# Side-chain swaps in a minibinder against a TIGR03067 domain

One aspartate stands apart at this site: it sits in a helix, while the other target residues around the binder lie in strands and loops. The target is a TIGR03067 domain-containing protein from Planctomycetota, and the binder is a helical miniprotein of 74 residues. Every structure and every effect on binding described here is computed by prediction, not measured.

Target sequence: MKTTIATTLLFTSGLVFLAAGEASDLDRLQGAWIVAALIEEGKAVPAGDLADLEVVVQKDIFTVNEKGKAIAQYQFTLAPAKTPKTIDFTHLIGKDKGTKEPGIYVIEKDQIKFCLDESKKARPTTFAGETYSVIVVKRKPAK

Starting binder: PPKRFSWYALYLGRRLAEAAGIDYEEVMGDPDEESDGDEAAEMRRLLRRVRRRGLHRLSPQLQRRWRFVEEQLQ

Folding the sequences together gives this model.
């Protein structure tokens, strides 16, 4: 009984131990997310205005959908060893296609926060700046 | 320097256009096409068209959205 469980845990634990860092955070970002909070230009967006939005992460592609239609899309790279952890976005659609935006992120138990400083086009240093754009996502319930 | 709108501001513009019966792409252009157009001027035109159709006819939520985008053009 206990021997079988221990063998399984050791095998699984070994793989997790070797996958720390960017690959681990990349895996944790995967999937469909609801937009739980949004701050734009120092103002919190009312929750009722977020209801039709979702974020989908597949591999290194970050897509913002409105009613199933992509309204923003980025390729991203992570540097989880930095403090705060960094994420660099490259626009894939729209007038800014090809331009890069430096940001930060944090993965919490039930949510992930992303932060950009669009006013200065510089990497933010905290999540608490009055000019920062902050998006908080929570995992979408399974169907 | 040219104003570049966040994805959220562009999203609000689309919802305002929908509510006012305005063709968003006619005013703002196709987002997948390269453009040297003035996005701030395009958005000002969109907001003026929405206003001419009567802000009072919009829900309180849509009136707040109109004001939110308008403030970003100041």
């Amino acid at each position: 009984m206990k021997t079988t469980i221990a063998t399984t845990l050791l095998f699984t634990s070994g793989l997790v131990f070797l996958a720390a860092g960017e690959a681990s955070d990349l895996d944790r970002l995967q999937g469909a997310w609801i937009v739980a909070a949004l701050i734009e230009e120092g103002k919190a967006v009312p929750a009722g205005d977020l209801a039709d939005l979702e974020v989908v992460v597949q591999k290194d592609i970050f897509t913002v959908n409105e009613k199933g239609k992509a309204i923003a899309q980025y390729q991203f790279t992570l540097a989880p060893a930095k403090t705060p952890k960094t994420i660099d976005f490259t626009h894939l659609i729209g007038k800014d296609k090809g331009t890069k935006e430096p940001g930060i992120y944090v993965i919490e138990k039930d949510q992930i926060k992303f932060c950009l400083d669009e006013s200065k086009k510089a990497r933010p240093t905290t999540f608490a700046g009055e000019t920062y754009s902050v998006i908080v996502v929570k995992r979408k319930p399974a169907k | 320097p040219p104003k570049r709108f966040s994805w959220y501001a562009l999203y609000l513009g689309r919802r305002l256009a929908e509510a006012a019966g305005i063709d968003y792409e006619e005013v703002m252009g196709d987002p997948d096409e390269e453009s040297d157009g003035d996005e701030a001027a395009e958005m000002r035109r969109l907001l003026r068209r929405v206003r001419r159709r009567g802000l009072h006819r919009l829900s309180p939520q849509l009136q707040r959205r109109w004001r939110f985008v308008e403030e970003q053009l100041q």

That aspartate is the target's Asp49, initially met by the binder's Gln61 and Arg65. The binder's Trp7, Tyr8 and Tyr11 cover a largely hydrophobic patch nearby. Each candidate is made from the working design, the best so far, and compared with it.

## 1. Arg4→Lys and Gln61→Tyr

Carrying Arg4→Lys and Gln61→Tyr, the binder is predicted to bind less well. Arg4, in the opening loop, forms a salt bridge with the target's Asp96, and Gln61, in helix 4, hydrogen-bonds to the target's Asp49. The candidate has no reliable placement. Lysine keeps the charge, so the bulky tyrosine is the more natural suspect, but neither swap is isolated.

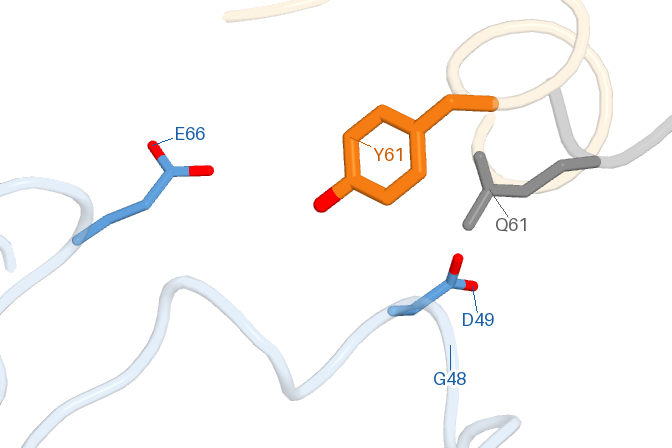
Gln61→Tyr near the target's Gly48, Asp49 and Glu66, with the old side chain gray, the new one orange and target residues blue. In every panel, a dashed line is a polar contact in that particular model; some don't hold up in repeat predictions, and the text doesn't count them.

## 2. Glu42→Tyr and Phe68→Arg

Together, Glu42→Tyr and Phe68→Arg seem to hurt predicted binding. Glu42, in helix 3, pairs with the target's Lys95, while Phe68, in helix 4, rests against the target's Glu40 and Lys43. The new complex is too uncertain to interpret. Removing a charge pair could matter, as could replacing a flat ring with a positive group beside a lysine.

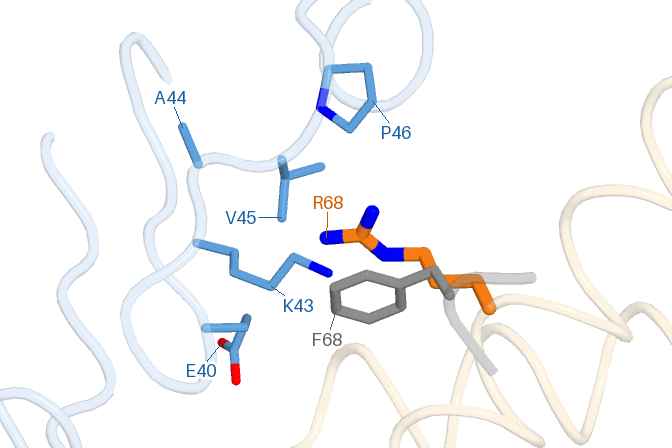
Phe68→Arg with the target's Glu40, Lys43, Ala44, Val45 and Pro46.

## 3. Trp7→His and Glu39→Tyr

With Trp7→His and Glu39→Tyr, modelled binding weakens. Trp7, in helix 1, spreads across the target's Leu38, Leu53, Val64, Ile71 and Ala72, and Glu39, in helix 3, leans on the target's Lys95. No dependable pose remains. The smaller, more polar histidine probably covers the hydrophobic patch poorly, though the tyrosine may share responsibility.

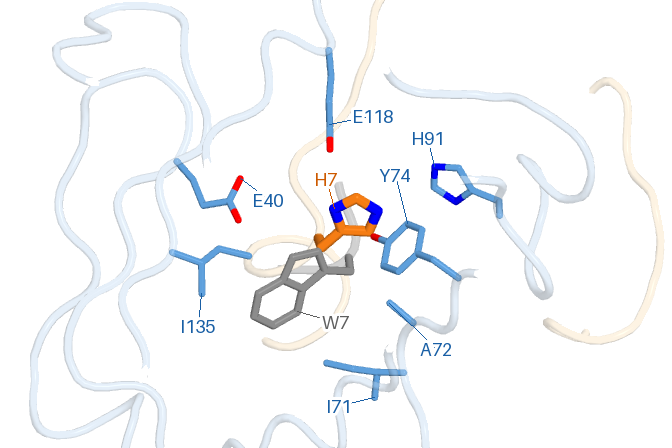
Trp7→His among the target's Glu40, Ile71, Ala72, Tyr74, His91, Glu118 and Ile135.

## 4. Glu34→Pro and Gln72→Met

Engineered into the working design, Glu34→Pro and Gln72→Met roughly preserve predicted binding. Loop position 34 makes no lasting contact with either side chain. In helix 4, Gln72 only grazes the target's Glu41, whereas methionine lies against the target's Glu40. The binder's Glu71 gains packing with the target's Lys43, but its Arg4 loses packing with the target's Asp96, perhaps an even trade. Neither swap is kept.

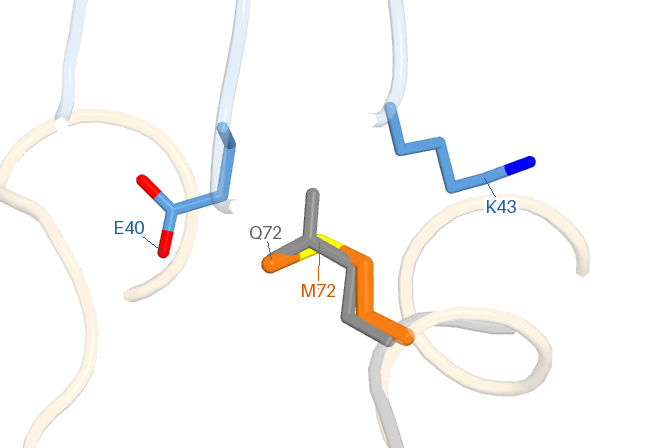
Gln72→Met beside the target's Glu40 and Lys43, with the old binder laid onto the new pose.

## 5. Lys3→Arg

Carrying Lys3→Arg, the binder is essentially unchanged in computed binding. Both side chains reach from the opening loop to form a salt bridge with the target's Glu41, so either positive group appears to serve. The working design retains lysine.

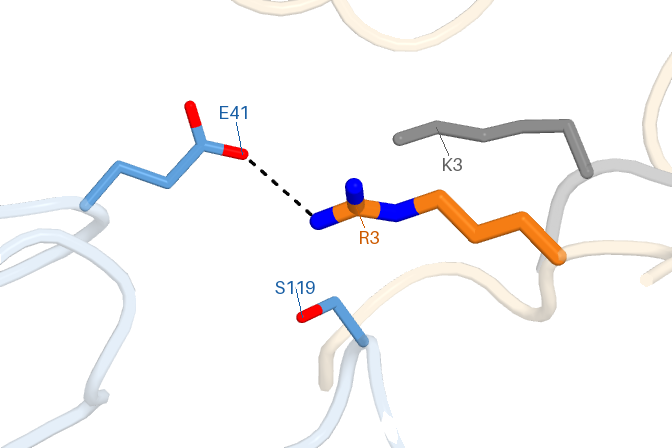
Lys3→Arg near the target's Glu41 and Ser119.

## 6. Gln61→Asp and Arg65→Ile

The combination of Gln61→Asp and Arg65→Ile seems to harm predicted binding. Both original helix 4 residues engage the target's Asp49, Gln61 through a hydrogen bond and Arg65 through a salt bridge. The candidate cannot be placed with confidence. Plausibly, the acid is left facing another acid and a hydrocarbon, neither of which can donate a hydrogen bond to it.

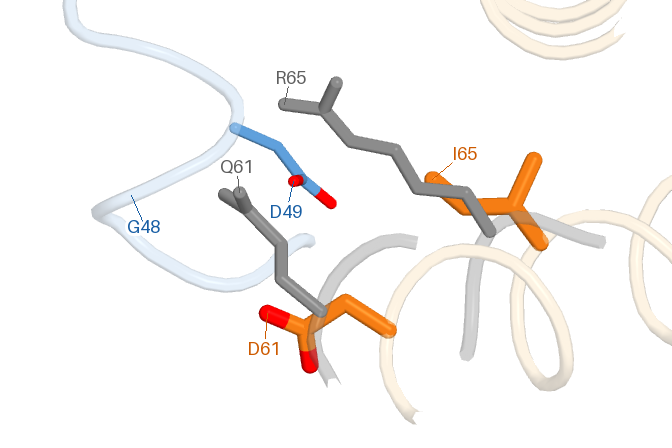
Arg65→Ile and Gln61→Asp beside the target's Gly48 and Asp49.

## 7. Arg52→Ala

With Arg52→Ala, predicted binding holds steady. This helix 3 position has no persistent contact with the target before or after. The binder's Arg4 picks up a salt bridge to the target's Glu101 and gives up packing against the target's Asp96, to no net benefit. The swap is set aside.

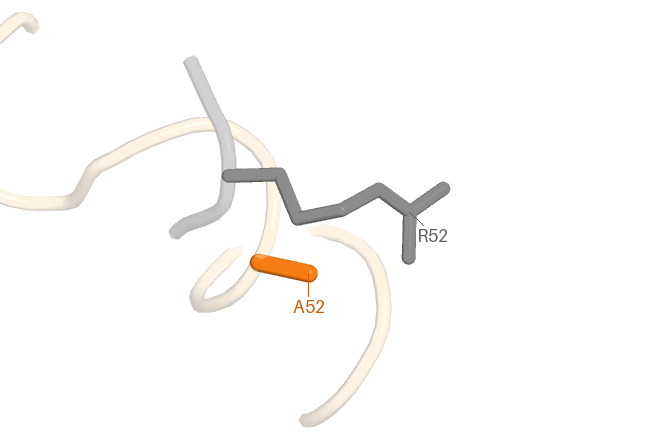
Arg52→Ala, with no target residue close enough to be drawn.

## 8. Glu71→Ala

Introduced into the working design, Glu71→Ala leaves modelled binding about the same. The helix 4 glutamate forms a salt bridge with the target's Lys43, which alanine cannot do. The binder also loses Pro31's backbone hydrogen bond to the target's Gly94 and Gln61's packing against the target's Asp49. The bridge seems dispensable, perhaps because water competes well for such charges. Glu71 stays, as the swap brings no gain.

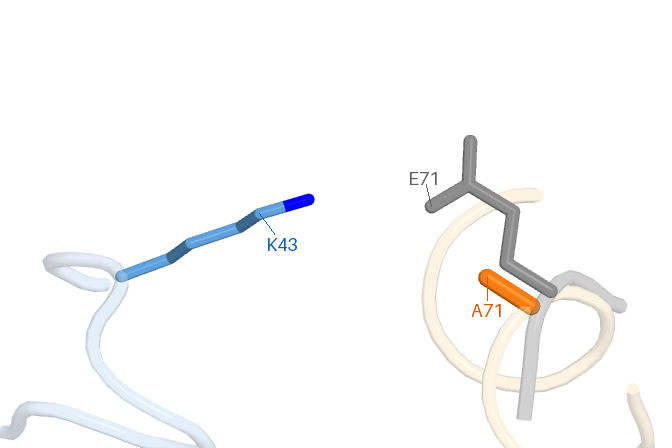
Glu71→Ala opposite the target's Lys43.

## 9. Arg15→Pro and Glu71→Asp

Carrying Arg15→Pro and Glu71→Asp, the binder is impaired in predicted binding. Arg15, in helix 1, bridges to the target's Asp52 and Glu66, despite the like charge of the target's Lys67 nearby. Glu71 pairs with the target's Lys43. The new pose is unreliable. Since position 71 tolerates alanine, suspicion falls on proline, which removes a charge and tends to break helices.

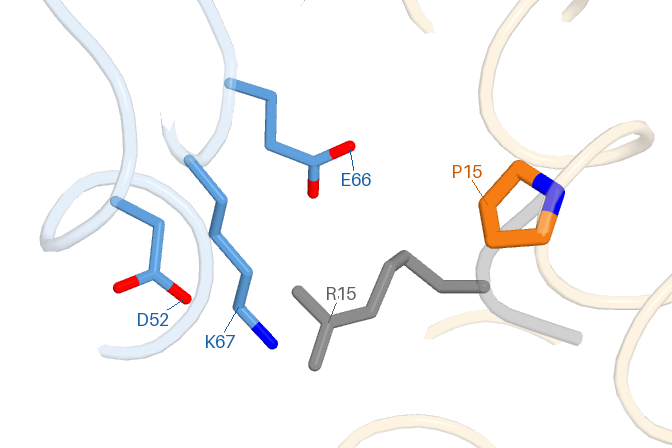
Arg15→Pro near the target's Asp52, Glu66 and Lys67.

## 10. Asp30→Pro and Gln72→Val

The Asp30→Pro and Gln72→Val swaps seem to help predicted binding. Loop residue Asp30 has no regular partner, and proline just brushes the target's Lys95. Val72 keeps glutamine's faint contact with the target's Glu41 and also skims the target's Lys43.

More happens elsewhere. The binder's Tyr11 gains a hydrogen bond to the target's Glu66, its Arg64 a salt bridge to Asp49, and its Glu71 packing against Lys43. Its Trp7 and Tyr11 part from the target's Leu53, and its Arg4 loses packing with Asp96. A small reseating may explain the gain, though neither swap can claim it alone. Both enter the working design.

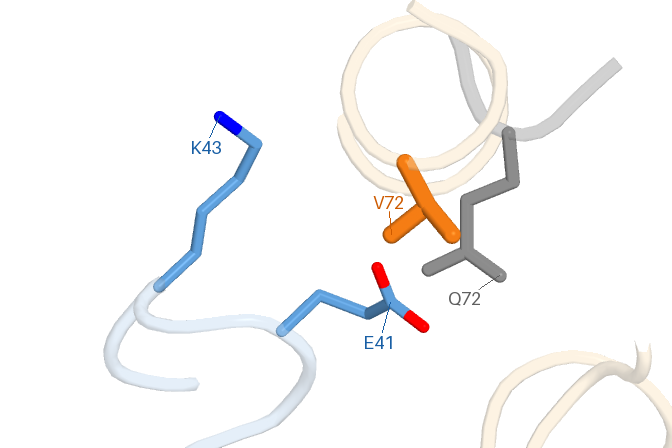
Gln72→Val beside the target's Glu41 and Lys43.

## 11. Lys3→Asn and Tyr11→Lys

With Lys3→Asn and Tyr11→Lys, computed binding weakens. Lys3 pairs with the target's Glu41, and Tyr11, in helix 1, lies over the target's Glu66 and Ile71 while hydrogen-bonding to the former. The candidate finds no convincing pose. Asparagine lacks the charge for a salt bridge, and lysine lacks a ring to cover the isoleucine, so either could contribute.

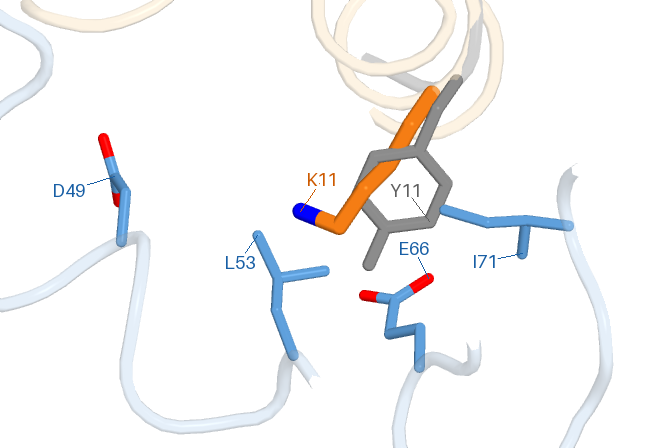
Tyr11→Lys with the target's Asp49, Leu53, Glu66 and Ile71.

## 12. Phe5→Val and Leu10→Gln

Built into the working design, Phe5→Val and Leu10→Gln are predicted to tighten binding. Loop position 5 trades a glancing contact with the target's Glu118 for one with the target's Asp96. In helix 1, Leu10 has no steady partner, but glutamine hydrogen-bonds to that aspartate. The binder's Arg15 also shows a salt bridge to the target's Glu66, while its Glu39 comes unfavorably close to the target's Asp96. The new amide bond is a plausible, unisolated cause. Both swaps are carried forward.

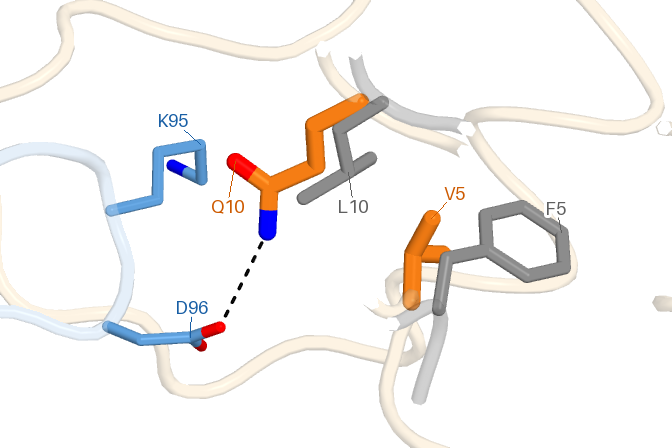
Leu10→Gln and Phe5→Val near the target's Lys95 and Asp96.

## 13. Gln10→Lys and Glu39→Tyr

Carrying Gln10→Lys and Glu39→Tyr, the binder is about level in predicted binding. Lys10 turns the hydrogen bond with the target's Asp96 into a salt bridge. Tyr39 removes the like charge beside that acid and settles against it and the target's Lys95. The binder's Glu71 also bridges to the target's Lys43. These favorable-looking contacts do not explain the flat result, and neither swap is adopted.

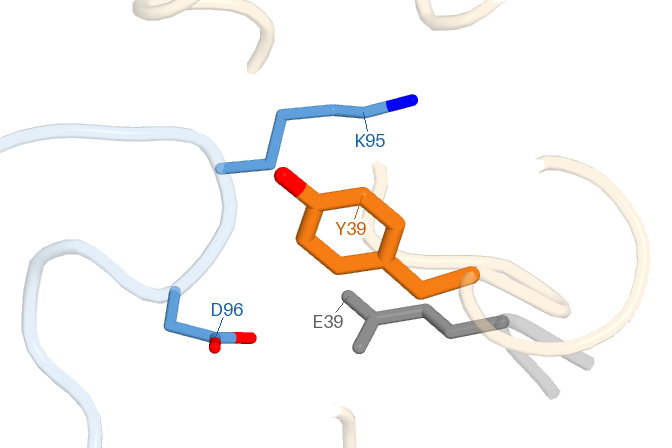
Glu39→Tyr beside the target's Lys95 and Asp96.

## 14. Glu34→Pro

The Glu34→Pro swap seems to help modelled binding. Glutamate makes no stable contact, and proline only grazes the target's Lys95, but the surrounding loop engages. The binder's Pro30 forms a backbone hydrogen bond with that lysine, and its Asp32 bonds to the backbone of the target's Gly94 and rests against Lys97. Proline may stiffen the loop in a useful shape. It shows no benefit in candidate 4, alongside Met72 and without Pro30, so context appears to matter. Pro34 is kept.

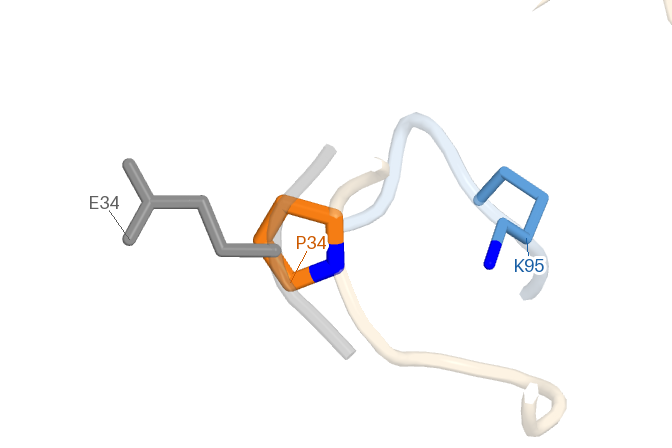
Glu34→Pro near the target's Lys95.

## 15. Tyr11→His, Glu39→Asp and Phe68→Ala

With Tyr11→His, Glu39→Asp and Phe68→Ala, predicted binding weakens sharply. Tyr11 covers the target's Glu66 and Ile71, Phe68 covers its Glu40, Lys43 and Val45, and the binder's Glu39 sits near the target's Asp96. No trustworthy complex emerges. Shrinking both aromatic side chains probably strips away much of the packing, while position 39 remains acidic. The individual costs cannot be separated.

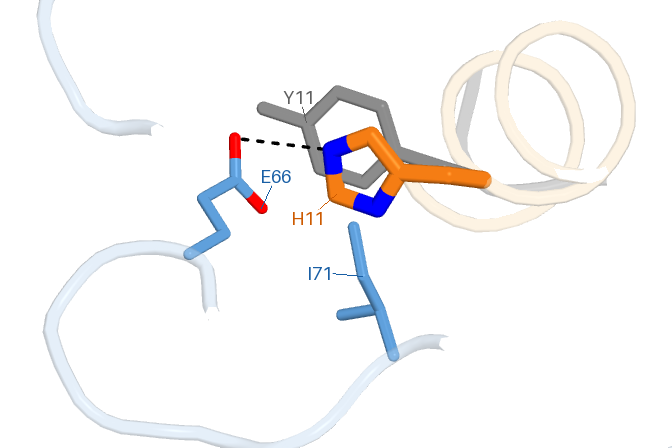
Tyr11→His with the target's Glu66 and Ile71.

## 16. Ala9→Leu and Glu39→Gln

Added to the working design, Ala9→Leu and Glu39→Gln strengthen computed binding. Position 9, in helix 1, stays clear of the target. Gln39 replaces the like charge beside the target's Asp96 with a hydrogen bond, and the binder's Gln10 bonds there too. Val72 now lies against the target's Lys43, although the binder's Asp32 and Glu33 lose their respective contacts with the target's Lys97 and Lys95.

An amide suits an acid neighbor, but removing the charge brings no net gain in candidate 13. The hydrogen bond itself, or an internal effect of leucine, may make the difference. Both swaps stay.

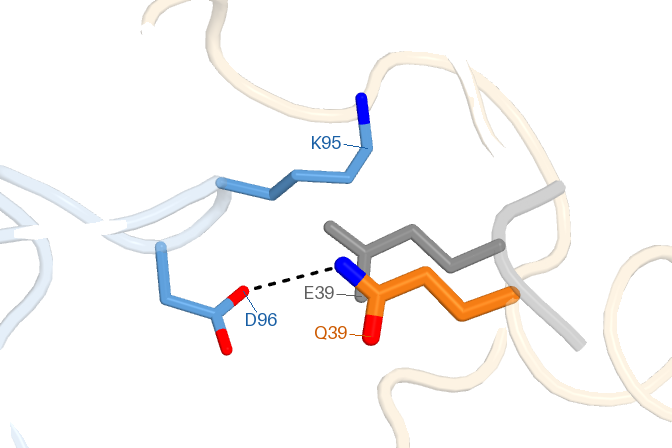
Glu39→Gln beside the target's Lys95 and Asp96.

## 17. Lys3→Arg, Arg51→Ala and Arg65→Gln

Carrying Lys3→Arg, Arg51→Ala and Arg65→Gln, the binder is improved in predicted binding. Position 3 keeps its salt bridge to the target's Glu41, and position 51, in helix 3, has no lasting contact either way. Arg65 by now only skims the target's Asp49, whereas the shorter glutamine sits against it and donates a hydrogen bond. Because Lys3→Arg alone is neutral in candidate 5, Gln65 is a reasonable but unproven explanation. All three join the working design.

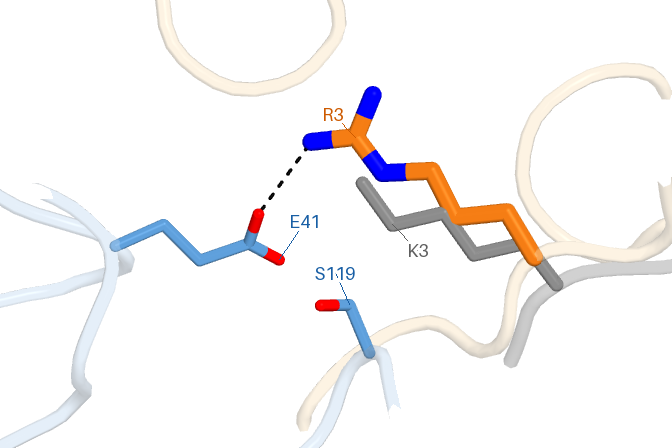
Lys3→Arg near the target's Glu41 and Ser119.

## 18. Phe68→His

The Phe68→His swap seems to hurt predicted binding. Phenylalanine spans the target's Glu40, Lys43, Ala44 and Val45, but histidine keeps only Lys43. The binder's Arg4 also loses packing against the target's Asp96. This single swap suggests that the position needs a broad nonpolar ring, consistent with the losses in the candidates carrying arginine or alanine there. Phe68 remains.

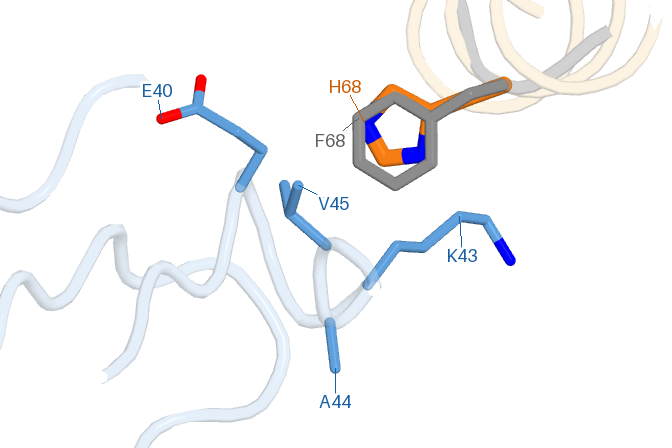
Phe68→His with the target's Glu40, Lys43, Ala44 and Val45.

## 19. Arg4→Asn

With Arg4→Asn, modelled binding holds steady. Arginine's salt bridge and packing with the target's Asp96 give way to contact between asparagine and the target's Lys121, and the binder's Ser6 comes to rest on the target's Glu118. These contacts may compensate, or the binder's Gln10 and Gln39 may already satisfy the aspartate. The swap is not retained.

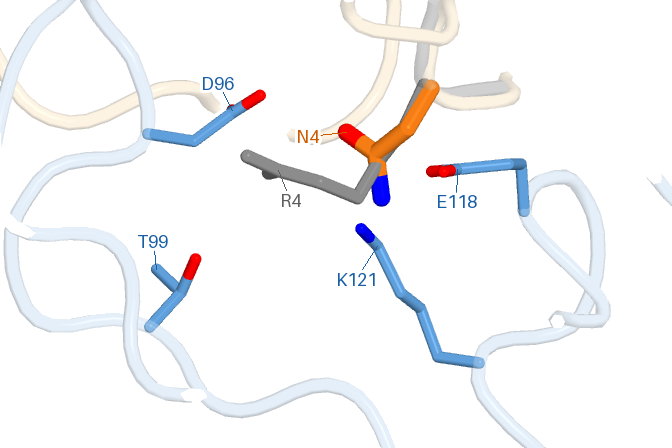
Arg4→Asn among the target's Asp96, Thr99, Glu118 and Lys121.

## The final design

The best design overall is candidate 17, predicted to bind far better than the start and with a confidently modelled interface. It carries Lys3→Arg, Phe5→Val, Ala9→Leu, Leu10→Gln, Asp30→Pro, Glu34→Pro, Glu39→Gln, Arg51→Ala, Arg65→Gln and Gln72→Val.

Final binder: PPRRVSWYLQYLGRRLAEAAGIDYEEVMGPPDEPSDGDQAAEMRRLLRRVARRGLHRLSPQLQRQWRFVEEVLQ

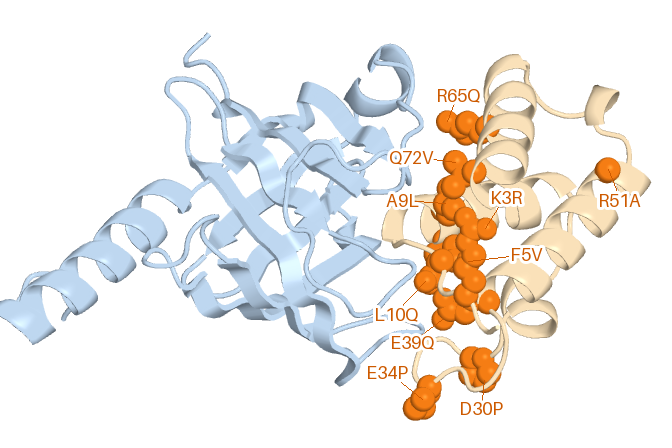
The whole final complex, with the target pale blue, the binder pale orange and side chains that differ from the start shown as orange spheres.

## What this target wants

The predictions favor large aromatic side chains at the center of the interface. The binder's Trp7, Tyr8 and Tyr11 together cover the target's Leu38, Val45, Leu53, Val64, Ile71 and Ala72, and its Phe68 covers the target's Glu40 and Lys43 through Val45. The evidence is clearest for Phe68, since Trp7 and Tyr11 change only alongside other swaps and Tyr8 is never varied.

Around that center, the predictions favor hydrogen-bond donors facing the target's acids: binder Gln10 and Gln39 for Asp96, and Gln61, Arg64 and Gln65 for Asp49. Either lysine or arginine at binder position 3 suits the target's Glu41, while the salt bridges from binder positions 4 and 71 appear dispensable. Proline at 34, in a loop already carrying Pro30, is favored beside the target's Gly94 and Lys95.

The predictions argue against shrinking the aromatic side chains or making them more polar, placing acids opposite the target's Asp49 or Asp96, and putting proline within helix 1.